Substitutions in a minibinder against a Mesorhizobium DUF3883 domain-containing protein

The starting design is a 66-residue minibinder with one strand and three helices, set against a DUF3883 domain-containing protein from an unclassified Mesorhizobium. All structures and effects on binding described here come from computation, not experiment.

Target sequence: MDRDQKVGARGEEIVYRAELERVRLLGHGEPEKHVIWVSRTHPGADHDIRSIDKEGKPLWLEVKSTMGVDGRFEWPQREFEKALRERDQYILWRVYEAHTTHPIAKPFANPAGLLERCMLRVD

Starting design: MRVNAPYEDFPKSTKEERLKALEKFKEYLEKKGFGEEGEEIYKEAKKHVEEGDDDFASLANSFKYR

Here is the predicted structure of the unmutated complex.
């Protein structure tokens, strides 16, 4: 597994574990039944992690990781189209310093909406 | 699509900078063949930028999930 794949997998693991805890705190029993690390078993999926919100509605999480703090990332068209369809149920997670002892994970809900308001910007 | 999600909690930008970035977004939508849907996306985005709220902290908070 090359370095980019290891950085991506590490970032996905960080988000997956955080999401399990969030769902546990929401009071949904058996959080592992609701939080599915899809990309680990289905590499062709249009999202990395499937989860649920406080009302039980589905969430689609996409994880973009980097070694440093560079904000730039590649957003493939298929993933962007998913974000357009799902809006506030689609979460972009950025994981900075992903292959260090102190990674920083930041969520961006409805990143298509953020892009439309230039809070995320085409580079 | 190459996108910048800044490391800072919410970045400041001028309206001119946002409009310039929005033109790159329009170019992407046109190049990738989004057609009429892409034109509507651009139109709404331009409206947000031209009429937009400069309080990015409040706006970013409204996008957080729970």
């Amino acid at each position: 597994m090359d370095r980019d794949q290891k950085v991506g997998a590490r970032g996905e693991e960080i988000v997956y574990r955080a999401e399990l805890e969030r769902v546990r705190l929401l009071g949904h029993g058996e959080p592992e039944k609701h939080v599915i690390w899809v990309s680990r078993t289905h590499p062709g999926a249009d999202h990395d992690i499937r989860s649920i919100d406080k009302e039980g509605k589905p969430l689609w999480l996409e994880v973009k990781s980097t070694m440093g703090v560079d904000g730039r990332f590649e957003w493939p068209q298929r993933e962007f189209e998913k974000a357009l369809r799902e809006r506030d149920q689609y979460i972009l997670w950025r994981v900075y310093e992903a292959h260090t002892t102190h990674p920083i994970a930041k969520p961006f809900a409805n990143p298509a909406g953020l892009l439309e308001r230039c809070m995320l910007r085409v580079d | 699509m190459r996108v910048n999600a800044p490391y800072e909690d919410f970045p400041k930008s001028t309206k001119e900078e946002r409009l310039k970035a929005l033109e790159k977004f329009k170019e992407y939508l046109e190049k990738k063949g989004f057609g009429e849907e892409g034109e509507e996306i651009y139109k709404e985005a331009k409206k947000h930028v031209e009429e937009g709220d400069d309080d990015f902290a409040s706006l970013a908070n409204s996008f957080k999930y729970r």

The binder's N-terminal strand forms backbone hydrogen bonds with target Gly71, Phe73 and Trp75 on one side and Arg121 and Asp123 on the other. Its helices cover target Phe80, Leu84 and the stretch from Leu115 to Asp123. Each design is made from, and compared with, the baseline, the best design so far. All substitutions are in the binder.

(1) Tyr7Val alters a loop residue lying against target Val69, Tyr96 and Ile104, and Glu44Lys a helix 2 residue with no steady contact. For this variant, predicted binding improves, and both substitutions enter the baseline. Val7 retains the Tyr96 and Ile104 contacts, while Lys44 forms a salt bridge with target Glu116, despite nearby target Arg87. The charge reversal plausibly helps, though it is not tested alone.

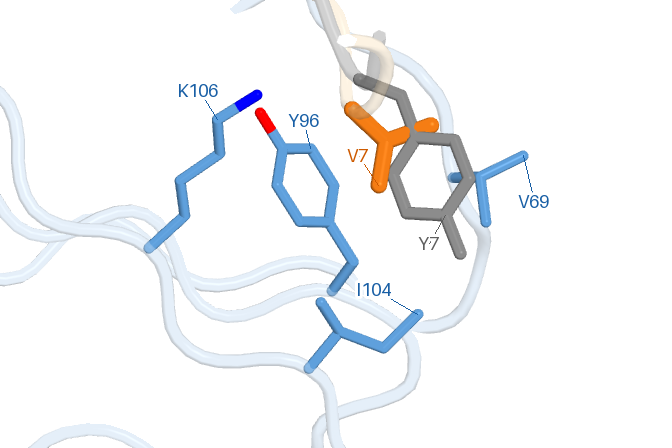
Tyr7Val beside target Val69, Tyr96, Ile104 and Lys106, with the old side chain gray, the new one orange and target residues blue. Here and below, any dashes link polar atoms that lie close in one sampled model; the text counts only contacts that most of the models share.

(2) Lys24His replaces a helix 1 residue touching target Val122 and Asp123, and Val49Trp one touching target Cys118 from helix 2. Together they are predicted to make the binder bind much worse. No reliable placement emerges, so new contacts cannot be assigned. The bulky tryptophan may not fit where valine does.

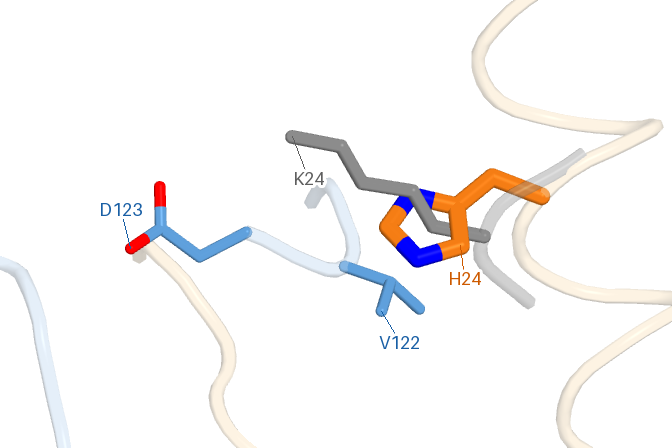
Lys24His with target Val122 and Asp123.

(3) Arg2Gln changes a strand residue salt-bridged to target Asp123; Arg18Glu and Tyr28Phe change helix 1 residues touching target Cys118 and Phe80, respectively. As modelled, the combination is a loss for binding. All three keep their packing partners, but the Asp123 salt bridge disappears, as does that between binder Lys44 and target Glu116. No single cause can be separated out.

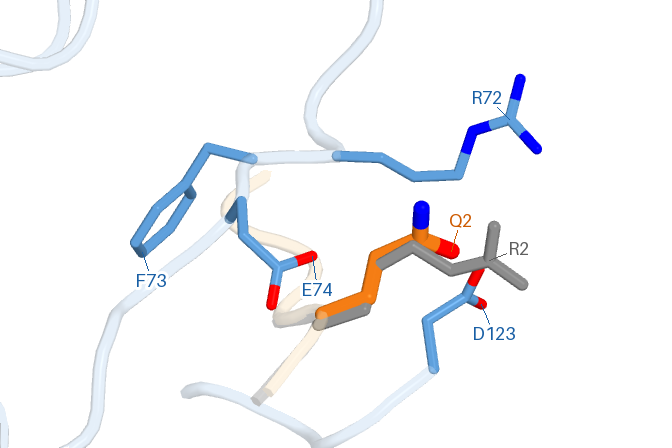
Arg2Gln with target Arg72, Phe73, Glu74 and Asp123.

(4) Asn4Tyr alters a strand residue against target Arg72, Asp55Ser a helix 3 residue without steady contact, and Phe63Gln a loop residue against target Asn110, Gly113, Leu114 and Arg117. Under these substitutions the interface is expected to become stronger, and all three join the baseline. Tyr4 keeps its backbone bond to target Arg121 and packs against target Gly71 and Arg72. Ser55 reaches target Met119, while Gln63 only grazes the target. The added packing may outweigh the loss of the phenylalanine contacts.

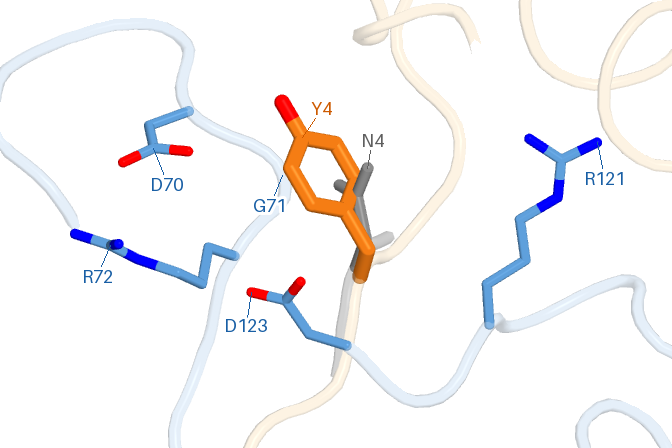
Asn4Tyr with target Gly71, Arg72, Arg121 and Asp123.

(5) Arg2Glu reverses the charge paired with target Asp123, and Lys32Asn shortens a helix 1 side chain resting on target Gln77. The computed result is much weaker binding. Glu2 keeps its backbone bond but now places a negative charge beside Asp123, while Asn32 still touches Gln77. Repulsion at position 2 is a likely contributor.

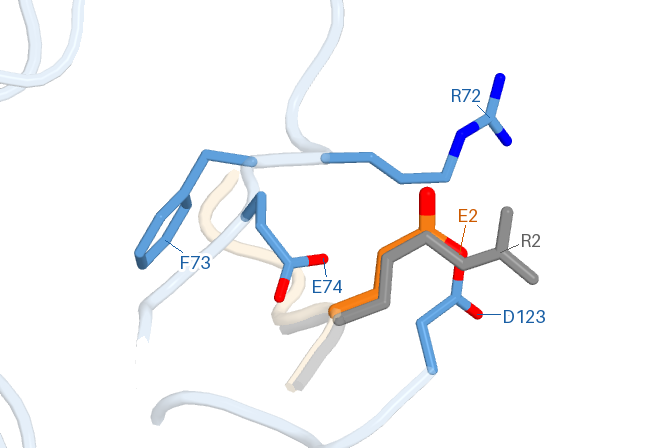
Arg2Glu with target Arg72, Glu74 and Asp123.

(6) Glu37Tyr replaces a helix 2 residue that touches target Leu84 and forms a salt bridge with target Arg87; Ser55Thr enlarges the residue against target Met119. Predicted binding after these substitutions is greatly reduced. Tyr37 retains Leu84 and hydrogen-bonds to target Glu116, but cannot supply the salt bridge, and Thr55 has no steady contact. The new bond apparently fails to compensate.

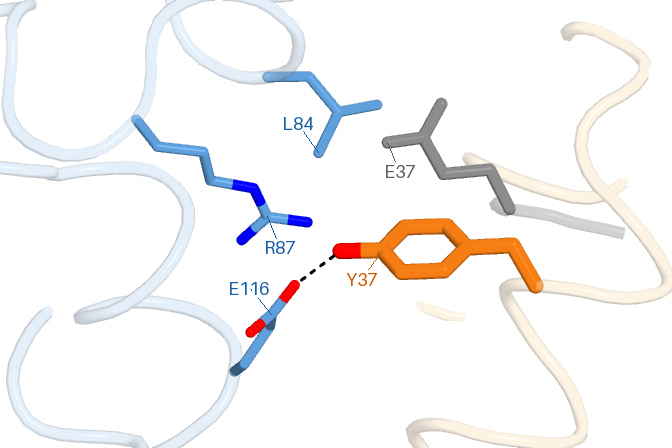
Glu37Tyr with target Leu84, Arg87 and Glu116.

(7) Lys32Thr changes the residue on target Gln77, and His48Leu a helix 2 residue against target Arg117 and Cys118. For this variant, modelled binding deteriorates. Thr32 still meets Gln77, but Leu48 makes no lasting contact. The flat, polar histidine ring may suit this partly charged surface better than a branched aliphatic group.

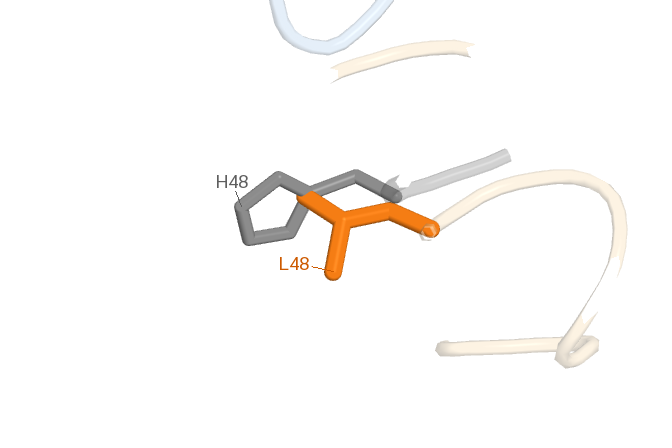
His48Leu, with the old binder laid onto the new pose and no target residue close enough to be drawn.

(8) Arg2Met removes the charge from a residue touching target Arg72, Glu74 and Asp123; Lys64His alters a loop residue with no steady contact. The binder is predicted to bind about as well as before, and the baseline stands. Met2 loses the salt bridge but keeps the backbone bond and lies along target Arg72, Phe73 and Glu74. The bridge thus seems dispensable, perhaps because methionine packs well and avoids repulsion from Arg72.

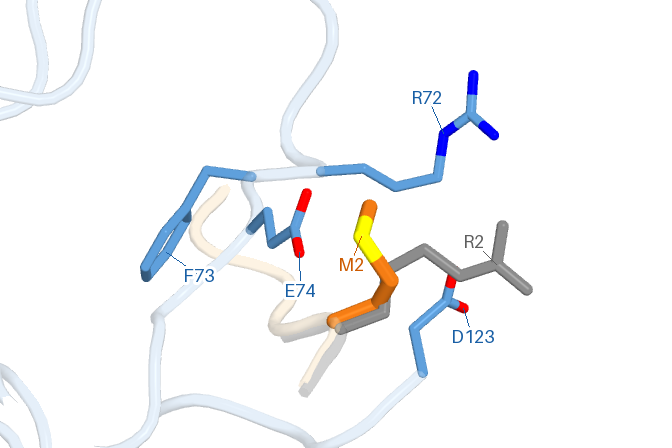
Arg2Met with target Arg72, Phe73, Glu74 and Asp123.

(9) Met1Val shortens the residue against target Trp75 and Phe80. Glu37Trp and Ile41His replace two neighbours of target Leu84, which also meet target Arg87 and Glu116, respectively. In the model, this is a large loss for binding. The binder finds no dependable position. Losing an acidic partner for Arg87 while disturbing two hydrophobic contacts could account for this.

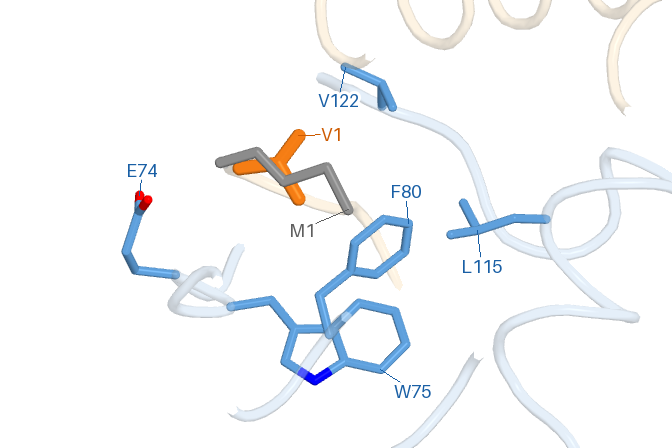
Met1Val with target Trp75, Phe80, Leu115 and Val122.

(10) Pro11Gly and Ser13Asp alter loop residues that only brush target Arg121. Under this pair, the interface is predicted to become weaker. Asp13 gains a salt bridge with Arg121, while Gly11 has no steady contact and binder Arg18 loses its packing on Arg121. Replacing rigid proline with flexible glycine may cost more than the bridge returns.

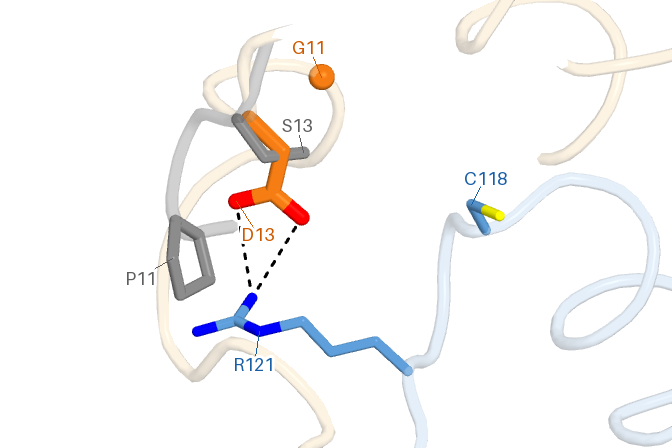
Ser13Asp and Pro11Gly with target Cys118 and Arg121, the old binder laid onto the new pose.

(11) Ala5Arg enlarges a residue just past the strand, bonded through its backbone to target Gly71 and packed against target Phe73, Arg94 and Phe108. Tyr65Leu changes a loop residue on target Ile104. Computed binding is far weaker, and no trustworthy arrangement is found. A long cation probably fits poorly in alanine's small space beside Arg94, although Tyr65Leu may contribute.

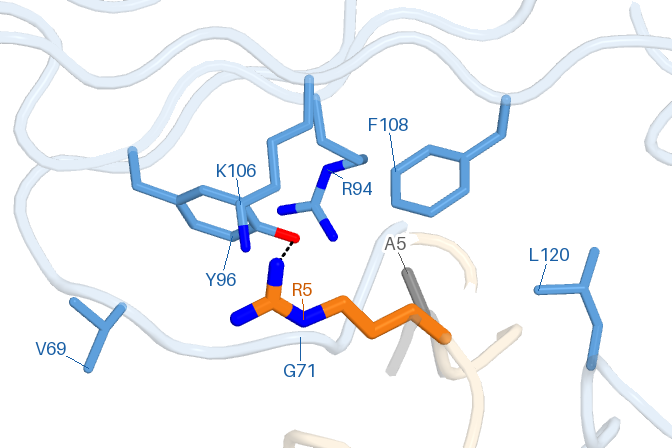
Ala5Arg with target Gly71, Arg94, Tyr96 and Phe108.

(12) Met1Val again shortens the residue on target Trp75 and Phe80, now with Lys44Arg at the salt bridge to target Glu116. Binding is reduced, according to the prediction. Val1 keeps its backbone bond and touches target Val122, but no longer packs on either aromatic ring. Arg44 preserves the bridge, though close to target Arg87. Valine's shorter reach is a plausible cause.

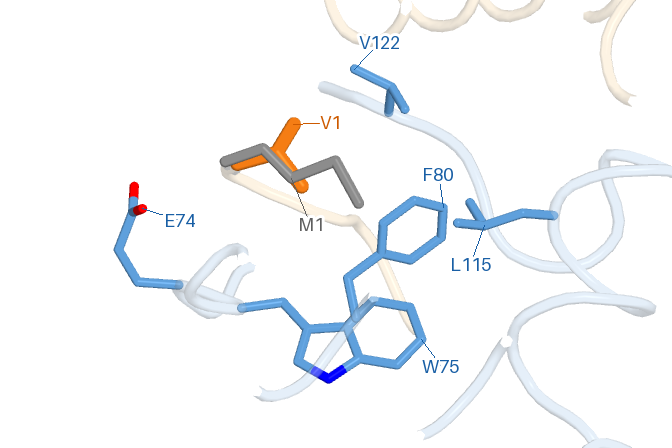
Met1Val with target Glu74, Trp75, Phe80 and Val122.

(13) Arg18Tyr replaces the helix 1 residue against target Arg121, and Gln63Glu charges a loop residue that skims target Lys106 and Phe108. For this variant, predicted binding deteriorates sharply. Tyr18 packs on target Cys118 and Arg121 and hydrogen-bonds to the Cys118 backbone, while Glu63 remains marginal. Binder Ala21 loses target Val122, and binder Glu37 loses target Leu84. The local contacts, which look favorable, do not explain the result.

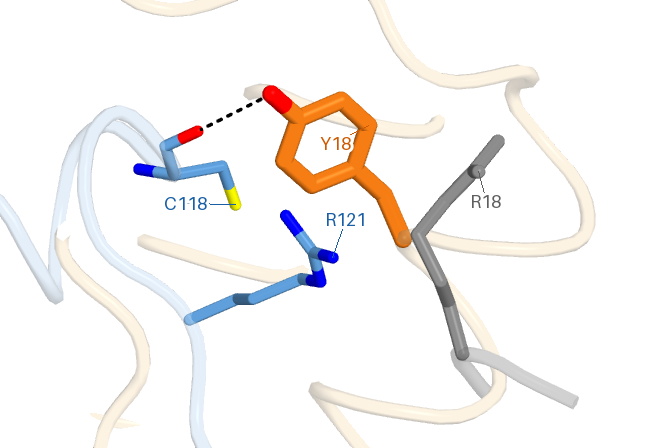
Arg18Tyr with target Cys118 and Arg121.

(14) Ala5Leu enlarges the residue against target Phe73, Arg94 and Phe108, and Phe56Ala truncates a helix 3 residue covering target Met119, Leu120 and Arg121. These are expected to make the binder bind far worse. Leu5 has only glancing contacts and lacks the backbone bond to target Gly71, and Ala56 has no steady partner. Crowding at position 5, consistent with design 11, and lost aromatic packing could both contribute.

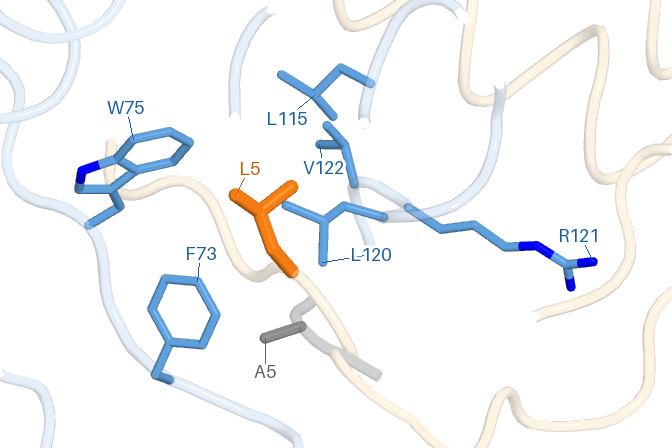
Ala5Leu with target Phe73, Trp75, Leu120 and Arg121, the old binder laid onto the new pose.

(15) Glu8Pro, in the loop after the strand, and Asn61Lys, in helix 3, change residues without steady target contacts. The prediction is a gain for binding, and both pass into the baseline. Neither new residue engages the target, so contacts offer no explanation. Proline may stiffen the loop in a suitable shape.

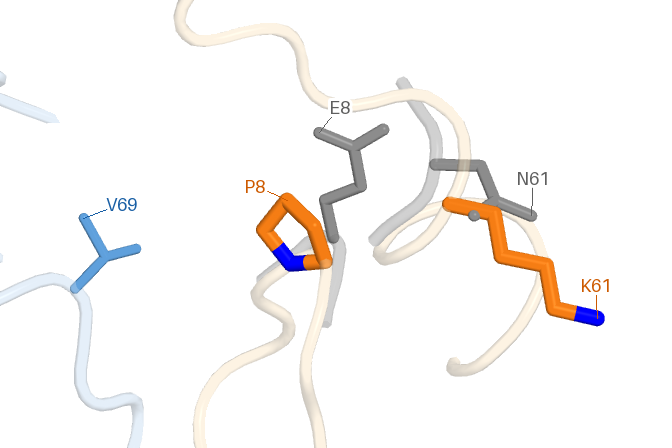
Glu8Pro and Asn61Lys with target Val69.

(16) Ala21Thr enlarges a helix 1 residue against target Val122, and Lys32Glu reverses the charge resting on target Gln77. Under these substitutions, the modelled interface becomes much weaker. The binder shifts, with Thr21 meeting target Arg121 instead of Val122, while Glu32 stays on Gln77. Branched threonine may be too large for this close approach, though the charge reversal could also matter.

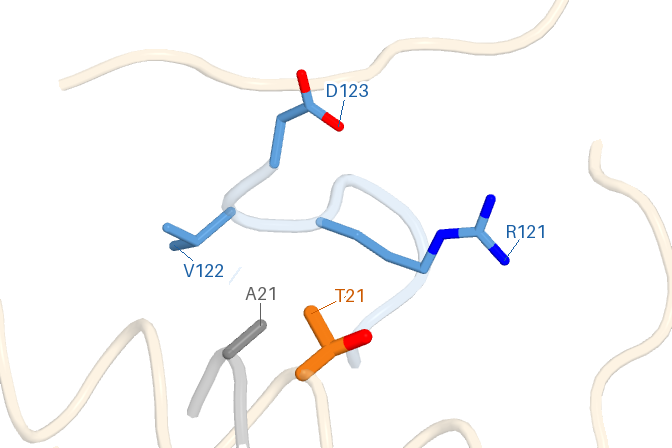
Ala21Thr with target Arg121, Val122 and Asp123.

Design 15 is the best overall, carrying Asn4Tyr, Tyr7Val, Glu8Pro, Glu44Lys, Asp55Ser, Asn61Lys and Phe63Gln. It is predicted to bind far better than the starting design, with a confidently modelled interface.

Final design: MRVYAPVPDFPKSTKEERLKALEKFKEYLEKKGFGEEGEEIYKKAKKHVEEGDDSFASLAKSQKYR

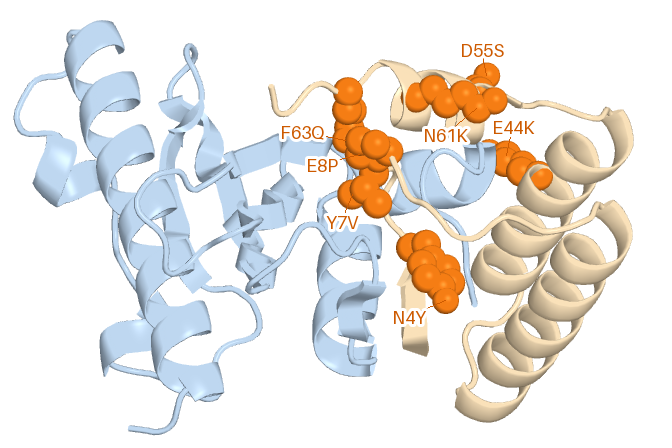
The final complex, with the target pale blue, the binder pale orange and side chains that differ from the start as orange spheres.

The predictions favor a binder whose first five residues pair, backbone to backbone, with target Gly71 to Trp75 and Arg121 to Asp123. They favor a long hydrophobic side chain at binder position 1, arginine or methionine at 2, tyrosine at 4, and alanine at both 5 and 21. On the helical face, binder Phe25, Phe34, Ile41 and Phe56 cover target Val122, Phe80, Leu84 and Met119, with His48 against target Arg117 and Ser55 beside target Met119. An acid at binder position 37 and a lysine at 44 complement target Arg87 and Glu116.

The predictions disfavor bulk at binder positions 5, 21 and 49, an acid at 2, aromatics at 37, and shortening Met1 or Phe56. Every design that replaces binder Arg18 or Lys32 also fares worse, for unclear reasons. Because substitutions are always made in combination, each single-position preference remains an inference.